Designing a nanobody against an HTH araC/xylS-type domain-containing protein

The target was an HTH araC/xylS-type domain-containing protein, or possibly one domain of it: MIKQIGIERHNRTTQIINYINNNYEHDISLDVLADMFHISTYYLCREFKKNTNRTVVDYIKHTRIMNAERLFKETDKNVTEVATLTGFSNLTHFNRVFKEIAGVNPSQYKKLHTKS

The starting binder was a nanobody of 125 residues: QVQLQESGGGLVQAGGSLRLSCAASGRTGSIALMGWFRQAPGKEREFVAAIALVFGTTKYVDSVKGRFTISRDNSKNTVYLEMNSLKPEDTAVYYCGARTRLVPWRELLKSADYWGQGTQVTVSS

Modelled complex:
């Protein structure tokens, strides 16, 4: 019983991480995720933080920015295209979150990492 | 863009078992939820069971809990409904349904984005 509960908690956190990695460009509702597992949103958030040392929201933000960085390095897409492709609905929000996580604004990042 | 094909229906005596299959084809990567609904003559279509494909979590209508089991085989893009201890009240056309987005279980109870053509299950007394 206790061992099975522990396995179930690890499986759920891993499943949520995999879901974020494959769906970050879309809106991700914590309430819907929790409903899918028949748990409260509070419990889902607490468990995720315990297992990953990050909130679900922070994990999504970082995943989106990591993928935005990859797109700037690997393609010639402009800032607006990258913001849309990584799930941001407005450019102002994208610019702020990108700078918070990457340390520079997206235009500067793209310029520094222009294909060589 | 998603096609659903049910199979496994038939005639069975009360207390018997059947296994339904629903194979998905087309843009199967977009499917988030799959499930089974049923419609008895003169009645509205009702939810039976569903599964979240990426998580494996499930939901059942109360009348089938403990008797029916939904499962998935993602390698075959197929879900199954194992029906045990069948009752005459389970007689219906069973439809496979699919949703392309995760929604709360209560929203799935209402409708699906794609439907199969149905398979008849008849339980004789």
């Amino acid at each position: 019983m206790i061992k099975q509960i522990g396995i179930e908690r690890h499986n759920r956190t891993t499943q949520i991480i995999n879901y974020i990695n494959n769906n970050y460009e879309h809106d991700i509702s914590l309430d819907v995720l929790a409903d899918m597992f028949h748990i409260s949103t509070y419990y889902l958030c607490r468990e995720f933080k315990k297992n990953t040392n990050r909130t679900v929201v922070d994990y999504i933000k970082h995943t989106r920015i990591m993928n935005a960085e990859r797109l700037f390095k690997e393609t010639d897409k402009n800032v607006t295209e990258v913001a849309t492709l990584t799930g941001f609905s407005n450019l102002t929000h994208f610019n702020r979150v990108f700078k918070e996580i990457a340390g520079v604004n997206p235009s500067q990042y793209k310029k520094l990492h222009t294909k060589s | 863009q998603v096609q659903l094909q049910e199979s496994g229906g038939g005639l069975v005596q009360a207390g018997g078992s059947l296994r339904l299959s629903c194979a998905a084809s087309g843009r199967t990567g977009s499917i988030a939820l799959m499930g089974w609904f049923r419609q008895a003559p003169g009645k509205e279509r009702e939810f039976v069971a569903a599964i979240a494909l990426v998580f494996g979590t499930t939901k059942y209508v109360d009348s089938v809990k403990g008797r029916f089991t939904i499962s998935r085989d993602n390698s075959k893009n197929t879900v199954y409904l194992e029906m045990n201890s069948l009752k005459p009240e389970d007689t219906a056309v069973y439809y496979c349904g699919a949703r392309t987005r995760l929604v709360p279980w209560r929203e799935l109870l209402k409708s699906a984005d794609y439907w199969g053509q149905g398979t008849q299950v008849t339980v004789s007394s």

The site was mostly helical. On the target, Tyr19, Val32, Leu33, Met36 and Phe37 offered hydrophobic surface, while Gln15, Asn23, Asp31, Asp35 and the loop residues His26 and His38 offered polar groups. The starting binder met it with its CDR2 and CDR3 loops. Numbering here is sequential along each chain and follows no antibody scheme.

All structures and binding effects described here were computed, not measured. Each design was compared with the template, meaning the best design up to that point.

The first design carried W105Y in CDR3. The binder's Trp105 lay against target Asp35, Met36 and His38 and made backbone-mediated hydrogen bonds with Asp35. Here W105Y lowered predicted binding sharply. No reliable pose emerged, but the smaller tyrosine ring probably could not cover the surface that the indole had. Trp105 stayed.

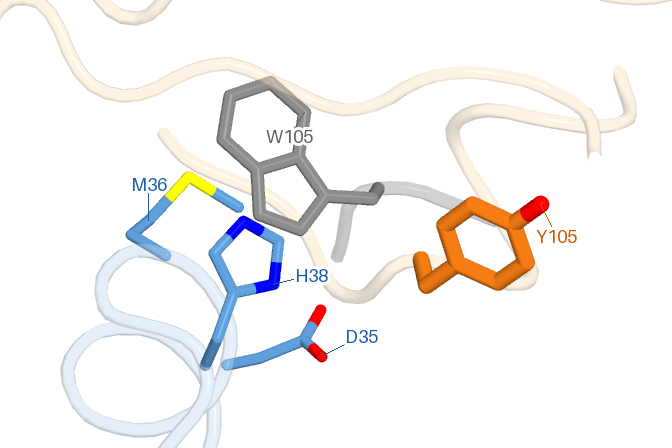
W105Y beside target Asp35, Met36 and His38, with the old side chain in gray, the new one in orange and target residues in blue. These views use one predicted model apiece and draw its polar contacts as dashes; the text goes by what most predictions agree on, which may be fewer bonds.

Next came F55E in CDR2. The binder's Phe55 touched target Gln15, Tyr19, Leu33, Met36 and Phe37, and its backbone hydrogen-bonded to Gln15. When F55E was applied, contact with the target was predicted to weaken greatly. The binder could not be placed with confidence, plausibly because burying a carboxylate among hydrophobic side chains is costly.

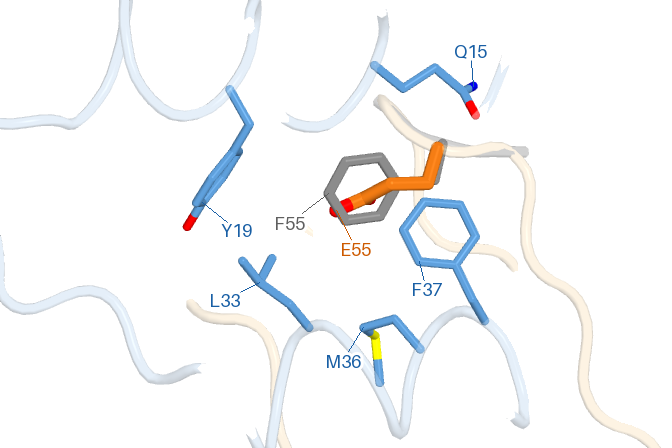
F55E laid onto the earlier design's pose, with target Gln15, Tyr19, Leu33, Met36 and Phe37.

F55P replaced the same ring, on the same patch, with proline. The result was a steep decline in predicted binding, with no dependable pose. Proline has little reach, constrains the backbone and lacks an amide hydrogen, any of which could have mattered.

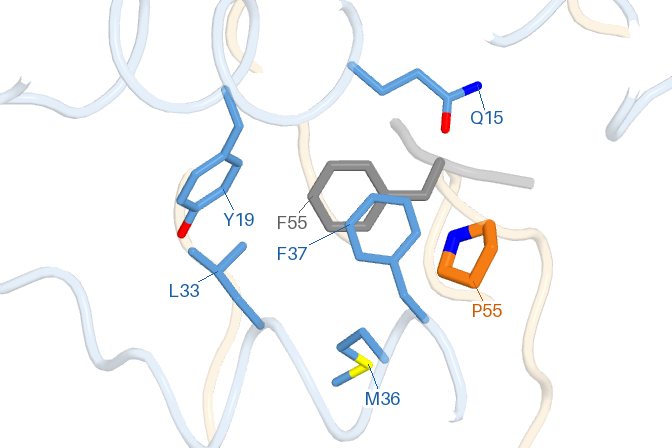
F55P with target Gln15, Tyr19, Leu33, Met36 and Phe37.

F55Y added a hydroxyl to the ring that sat on that patch. With this substitution, the binder ended up binding far worse in the prediction, and its placement was again uncertain. The likely lesson was that the patch had neither room nor a hydrogen-bond partner for the hydroxyl. The starting design remained the template.

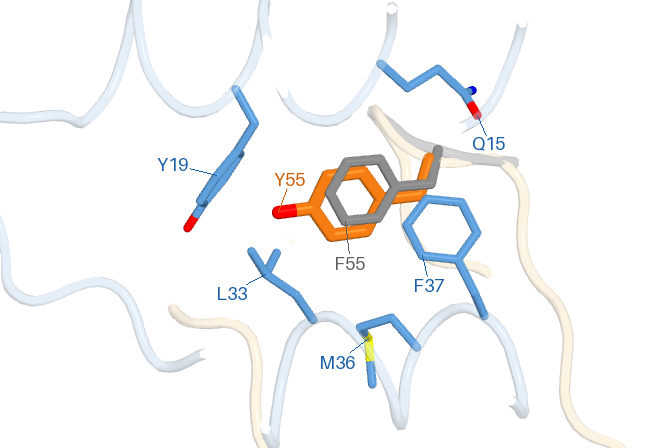
F55Y laid onto the earlier design's pose, with target Gln15, Tyr19, Leu33, Met36 and Phe37.

P104R changed a CDR3 proline that rested on target Val32. Here the substitution raised predicted binding, and the design became the template. Arg104 left Val32, formed a salt bridge with target Asp31 and lay against Asp35, while binder Thr57 lost its packing against target Met36. A positive charge beside two acidic residues may have helped, at least in this template.

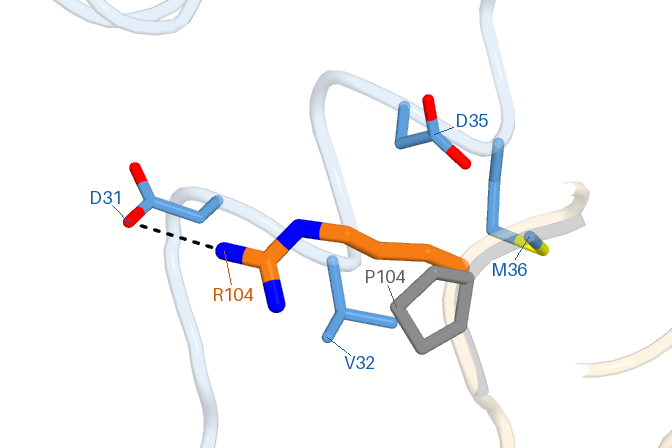
P104R with target Asp31, Val32, Asp35 and Met36.

V54P altered a CDR2 valine that touched target Tyr19. When it was applied, contact with the target was predicted to strengthen, and Pro54 joined Arg104 in the template. Proline touched the same tyrosine, so the contacts did not explain the gain. It may have stiffened the loop in a shape that presented the neighboring Phe55 well.

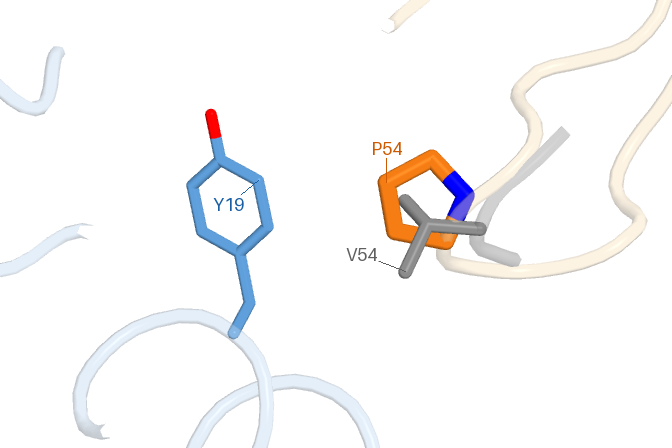
V54P with target Tyr19.

G56D replaced a CDR2 glycine that had no lasting contact with the target. Introducing it brought no real shift in predicted binding. Asp56 found no stable partner either, which probably explained the indifference, and the template kept glycine.

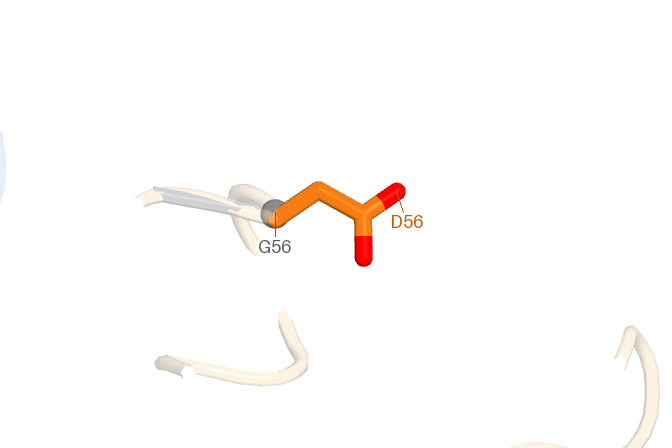
G56D, with no target residue close enough to be drawn.

R101L/R104K changed two CDR3 arginines. Arg101 had packed against target His26 and hydrogen-bonded to it, while Arg104 had engaged target Asp31 and Asp35. With this pair, the binder ended up with far worse predicted binding, and neither substitution was kept. There was no trustworthy pose to inspect, and this design alone could not assign the loss to either change.

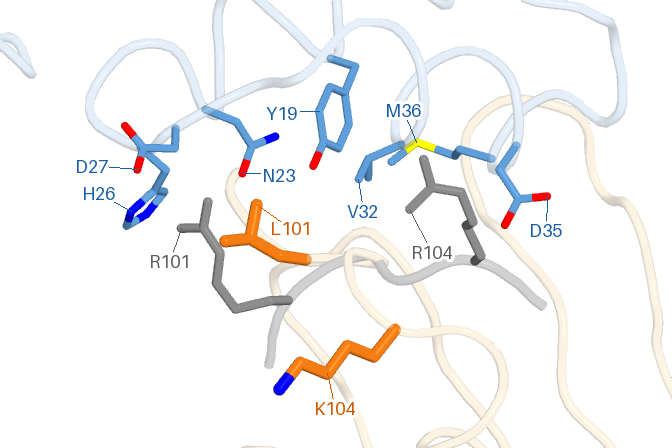
R101L/R104K with target Tyr19, Asn23, His26, Asp27, Val32, Asp35 and Met36.

A32Q/A112V replaced one alanine in CDR1 and another in CDR3, neither in regular contact with the target. Here the pair raised predicted binding, and both entered the template. Binder Gln32 hydrogen-bonded to target Tyr19 and Asn23 and packed against Tyr19, and binder Lys59 gained contact with target His38. Val112 made no consistent contact. The glutamine amide, reaching polar groups that alanine could not, seemed the likelier cause, but no design separated the two substitutions.

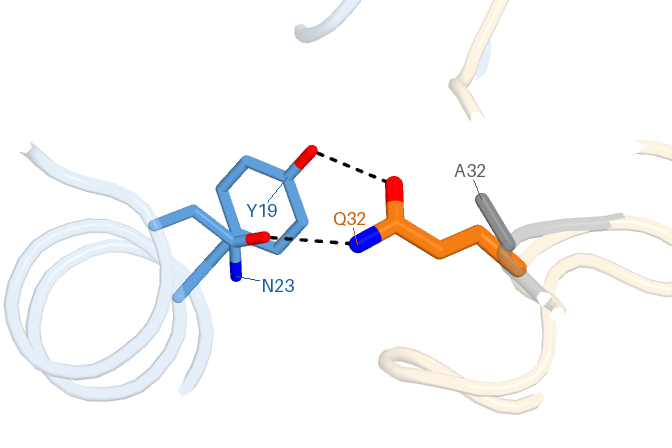
A32Q with target Tyr19 and Asn23.

R104K was then made alone, replacing the arginine that paired with target Asp31 and touched Asp35. When it was applied, predicted binding persisted about unchanged. Lys104 lay against target Asp31, Val32 and Asp35 without the salt bridge, suggesting that this template could do without that bond. Arginine was retained.

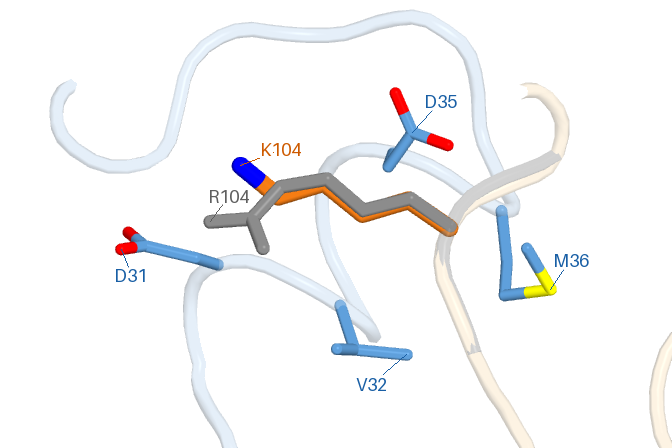
R104K with target Asp31, Val32, Asp35 and Met36.

R104P put the original proline in place of that arginine beside target Asp31 and Asp35. What followed was no appreciable shift in predicted binding, and the template stood. Proline returned to target Val32. Arginine's earlier advantage thus seemed to depend on context, perhaps because the substitutions adopted since had steadied the interface elsewhere.

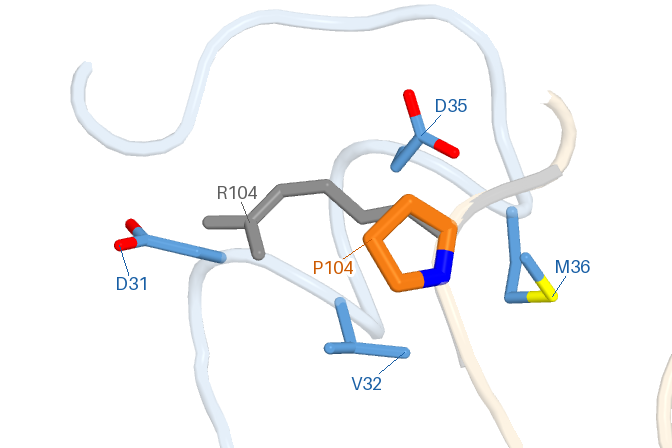
R104P with target Asp31, Val32, Asp35 and Met36.

R104L exchanged the same partner of the two target aspartates for a branched hydrophobic residue. In this case, the binder ended up binding about as well as before in the model. Leu104 touched target Val32 and Asp35, so nonpolar packing apparently served as well as charge pairing. Arg104 again stayed.

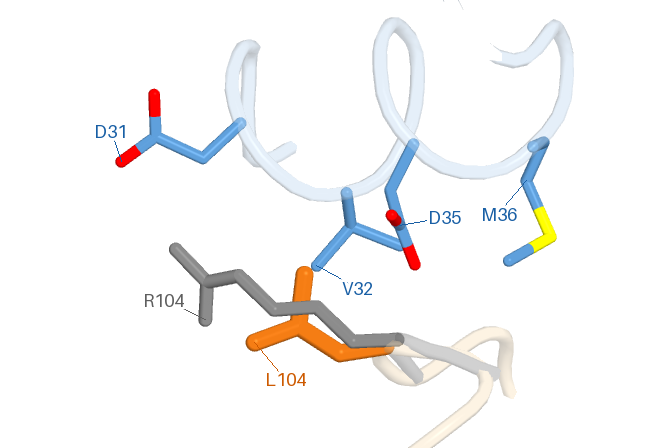
R104L with target Asp31, Val32, Asp35 and Met36.

R101Y/L102W put two aromatic residues into CDR3, where Arg101 had engaged target His26 and Leu102 had rested on target Tyr19 and Met36. Here the pair lowered predicted binding greatly and was dropped. Tyr101 still touched His26 but made no hydrogen bond. Trp102 reached target Ile16, Tyr19, Leu33, Met36 and Phe37, with a backbone hydrogen bond to Tyr19, and binder Leu33, Arg104 and Trp105 also gained contacts. However, binder Gln32 lost its hydrogen bonds to Tyr19 and Asn23, and Pro54 came away from Tyr19. The indole may have crowded the patch used by Phe55, although its effect was not isolated. Added contacts did not guarantee a better design.

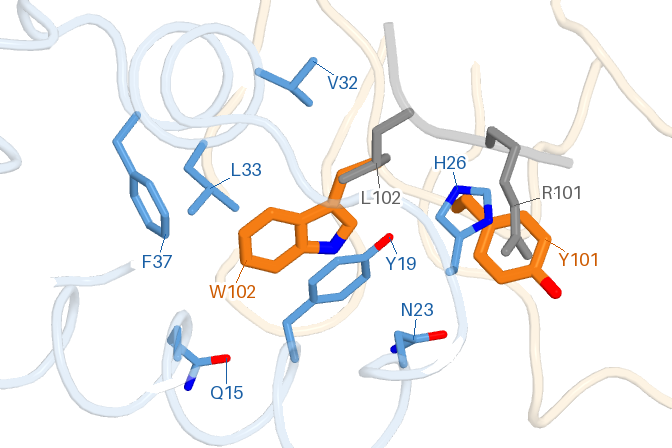
R101Y/L102W with target Gln15, Tyr19, Asn23, His26, Val32, Leu33 and Phe37.

F55V returned to the CDR2 ring that touched target Gln15, Tyr19, Leu33, Met36 and Phe37. When it was applied, contact with the target was expected to weaken severely, so Phe55 remained. Val55 kept the backbone hydrogen bond and still touched Gln15 and Phe37, but lost Tyr19, Leu33 and Met36. Hydrophobic character was apparently insufficient without the reach of the ring.

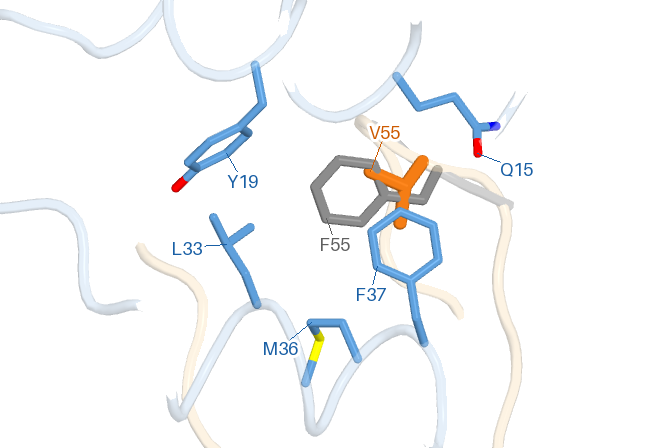
F55V with target Gln15, Tyr19, Leu33, Met36 and Phe37.

R101A shortened the binder side chain that touched and hydrogen-bonded to target His26. Introducing it gave essentially no shift in predicted binding, and the template was unchanged. Ala101 had no persistent target contact, so the His26 interaction appeared dispensable. Losing that interaction was therefore unlikely to explain, by itself, either double substitution involving position 101, although R101L/R104K had been made on an earlier template.

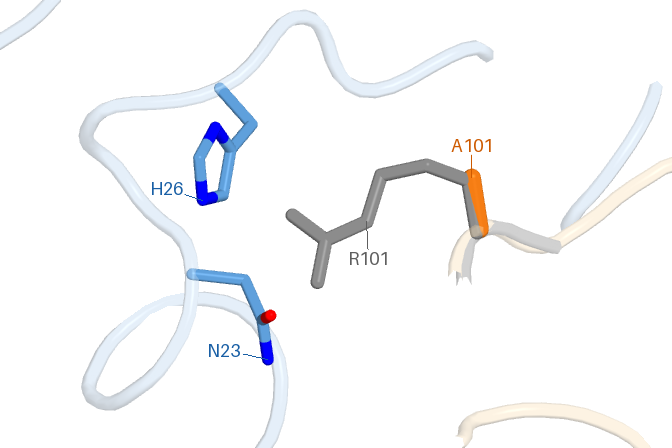
R101A with target Asn23 and His26.

L102V changed the CDR3 leucine that lay on target Tyr19 and Met36. As for this substitution, the binder ended up with far worse predicted binding, and leucine was kept. No convincing pose was found. Valine, shorter and branched nearer the backbone, may have failed to reach those residues or altered the shape of the loop.

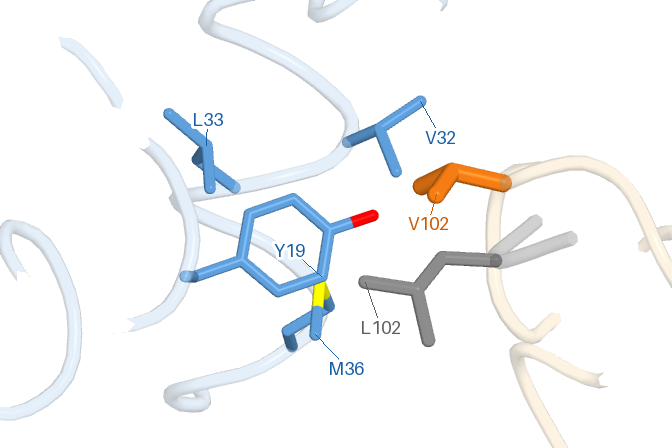
L102V with target Tyr19, Val32, Leu33 and Met36.

The best design overall carried A32Q/V54P/P104R/A112V. It was predicted to bind far better than the starting nanobody, and its interface was modelled with confidence.

Its sequence was: QVQLQESGGGLVQAGGSLRLSCAASGRTGSIQLMGWFRQAPGKEREFVAAIALPFGTTKYVDSVKGRFTISRDNSKNTVYLEMNSLKPEDTAVYYCGARTRLVRWRELLKSVDYWGQGTQVTVSS

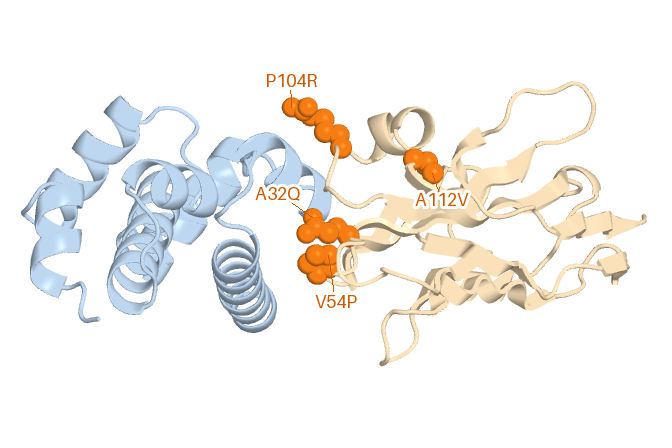
The whole final complex, with the target in pale blue, the binder in pale orange and the side chains that differ from the start as orange spheres.

For this target, the predictions favored closely fitted hydrophobic side chains at three binder positions: phenylalanine at 55 on the patch around target Tyr19, Leu33, Met36 and Phe37, leucine at 102 against Tyr19 and Met36, and tryptophan at 105 across Asp35, Met36 and His38. Around this core they favored proline at 54 and a glutamine at 32 bonding to target Tyr19 and Asn23, the latter tested only alongside Val112. Arginine at 104 helped early, but lysine, proline and leucine later served about equally, and aspartate at 56 and alanine at 101 were tolerated. The predictions argued against a charge, a hydroxyl or a smaller side chain at 55, valine at 102, tyrosine at 105, and the pairs R101L/R104K and R101Y/L102W. They favored keeping the core intact and refining its edges.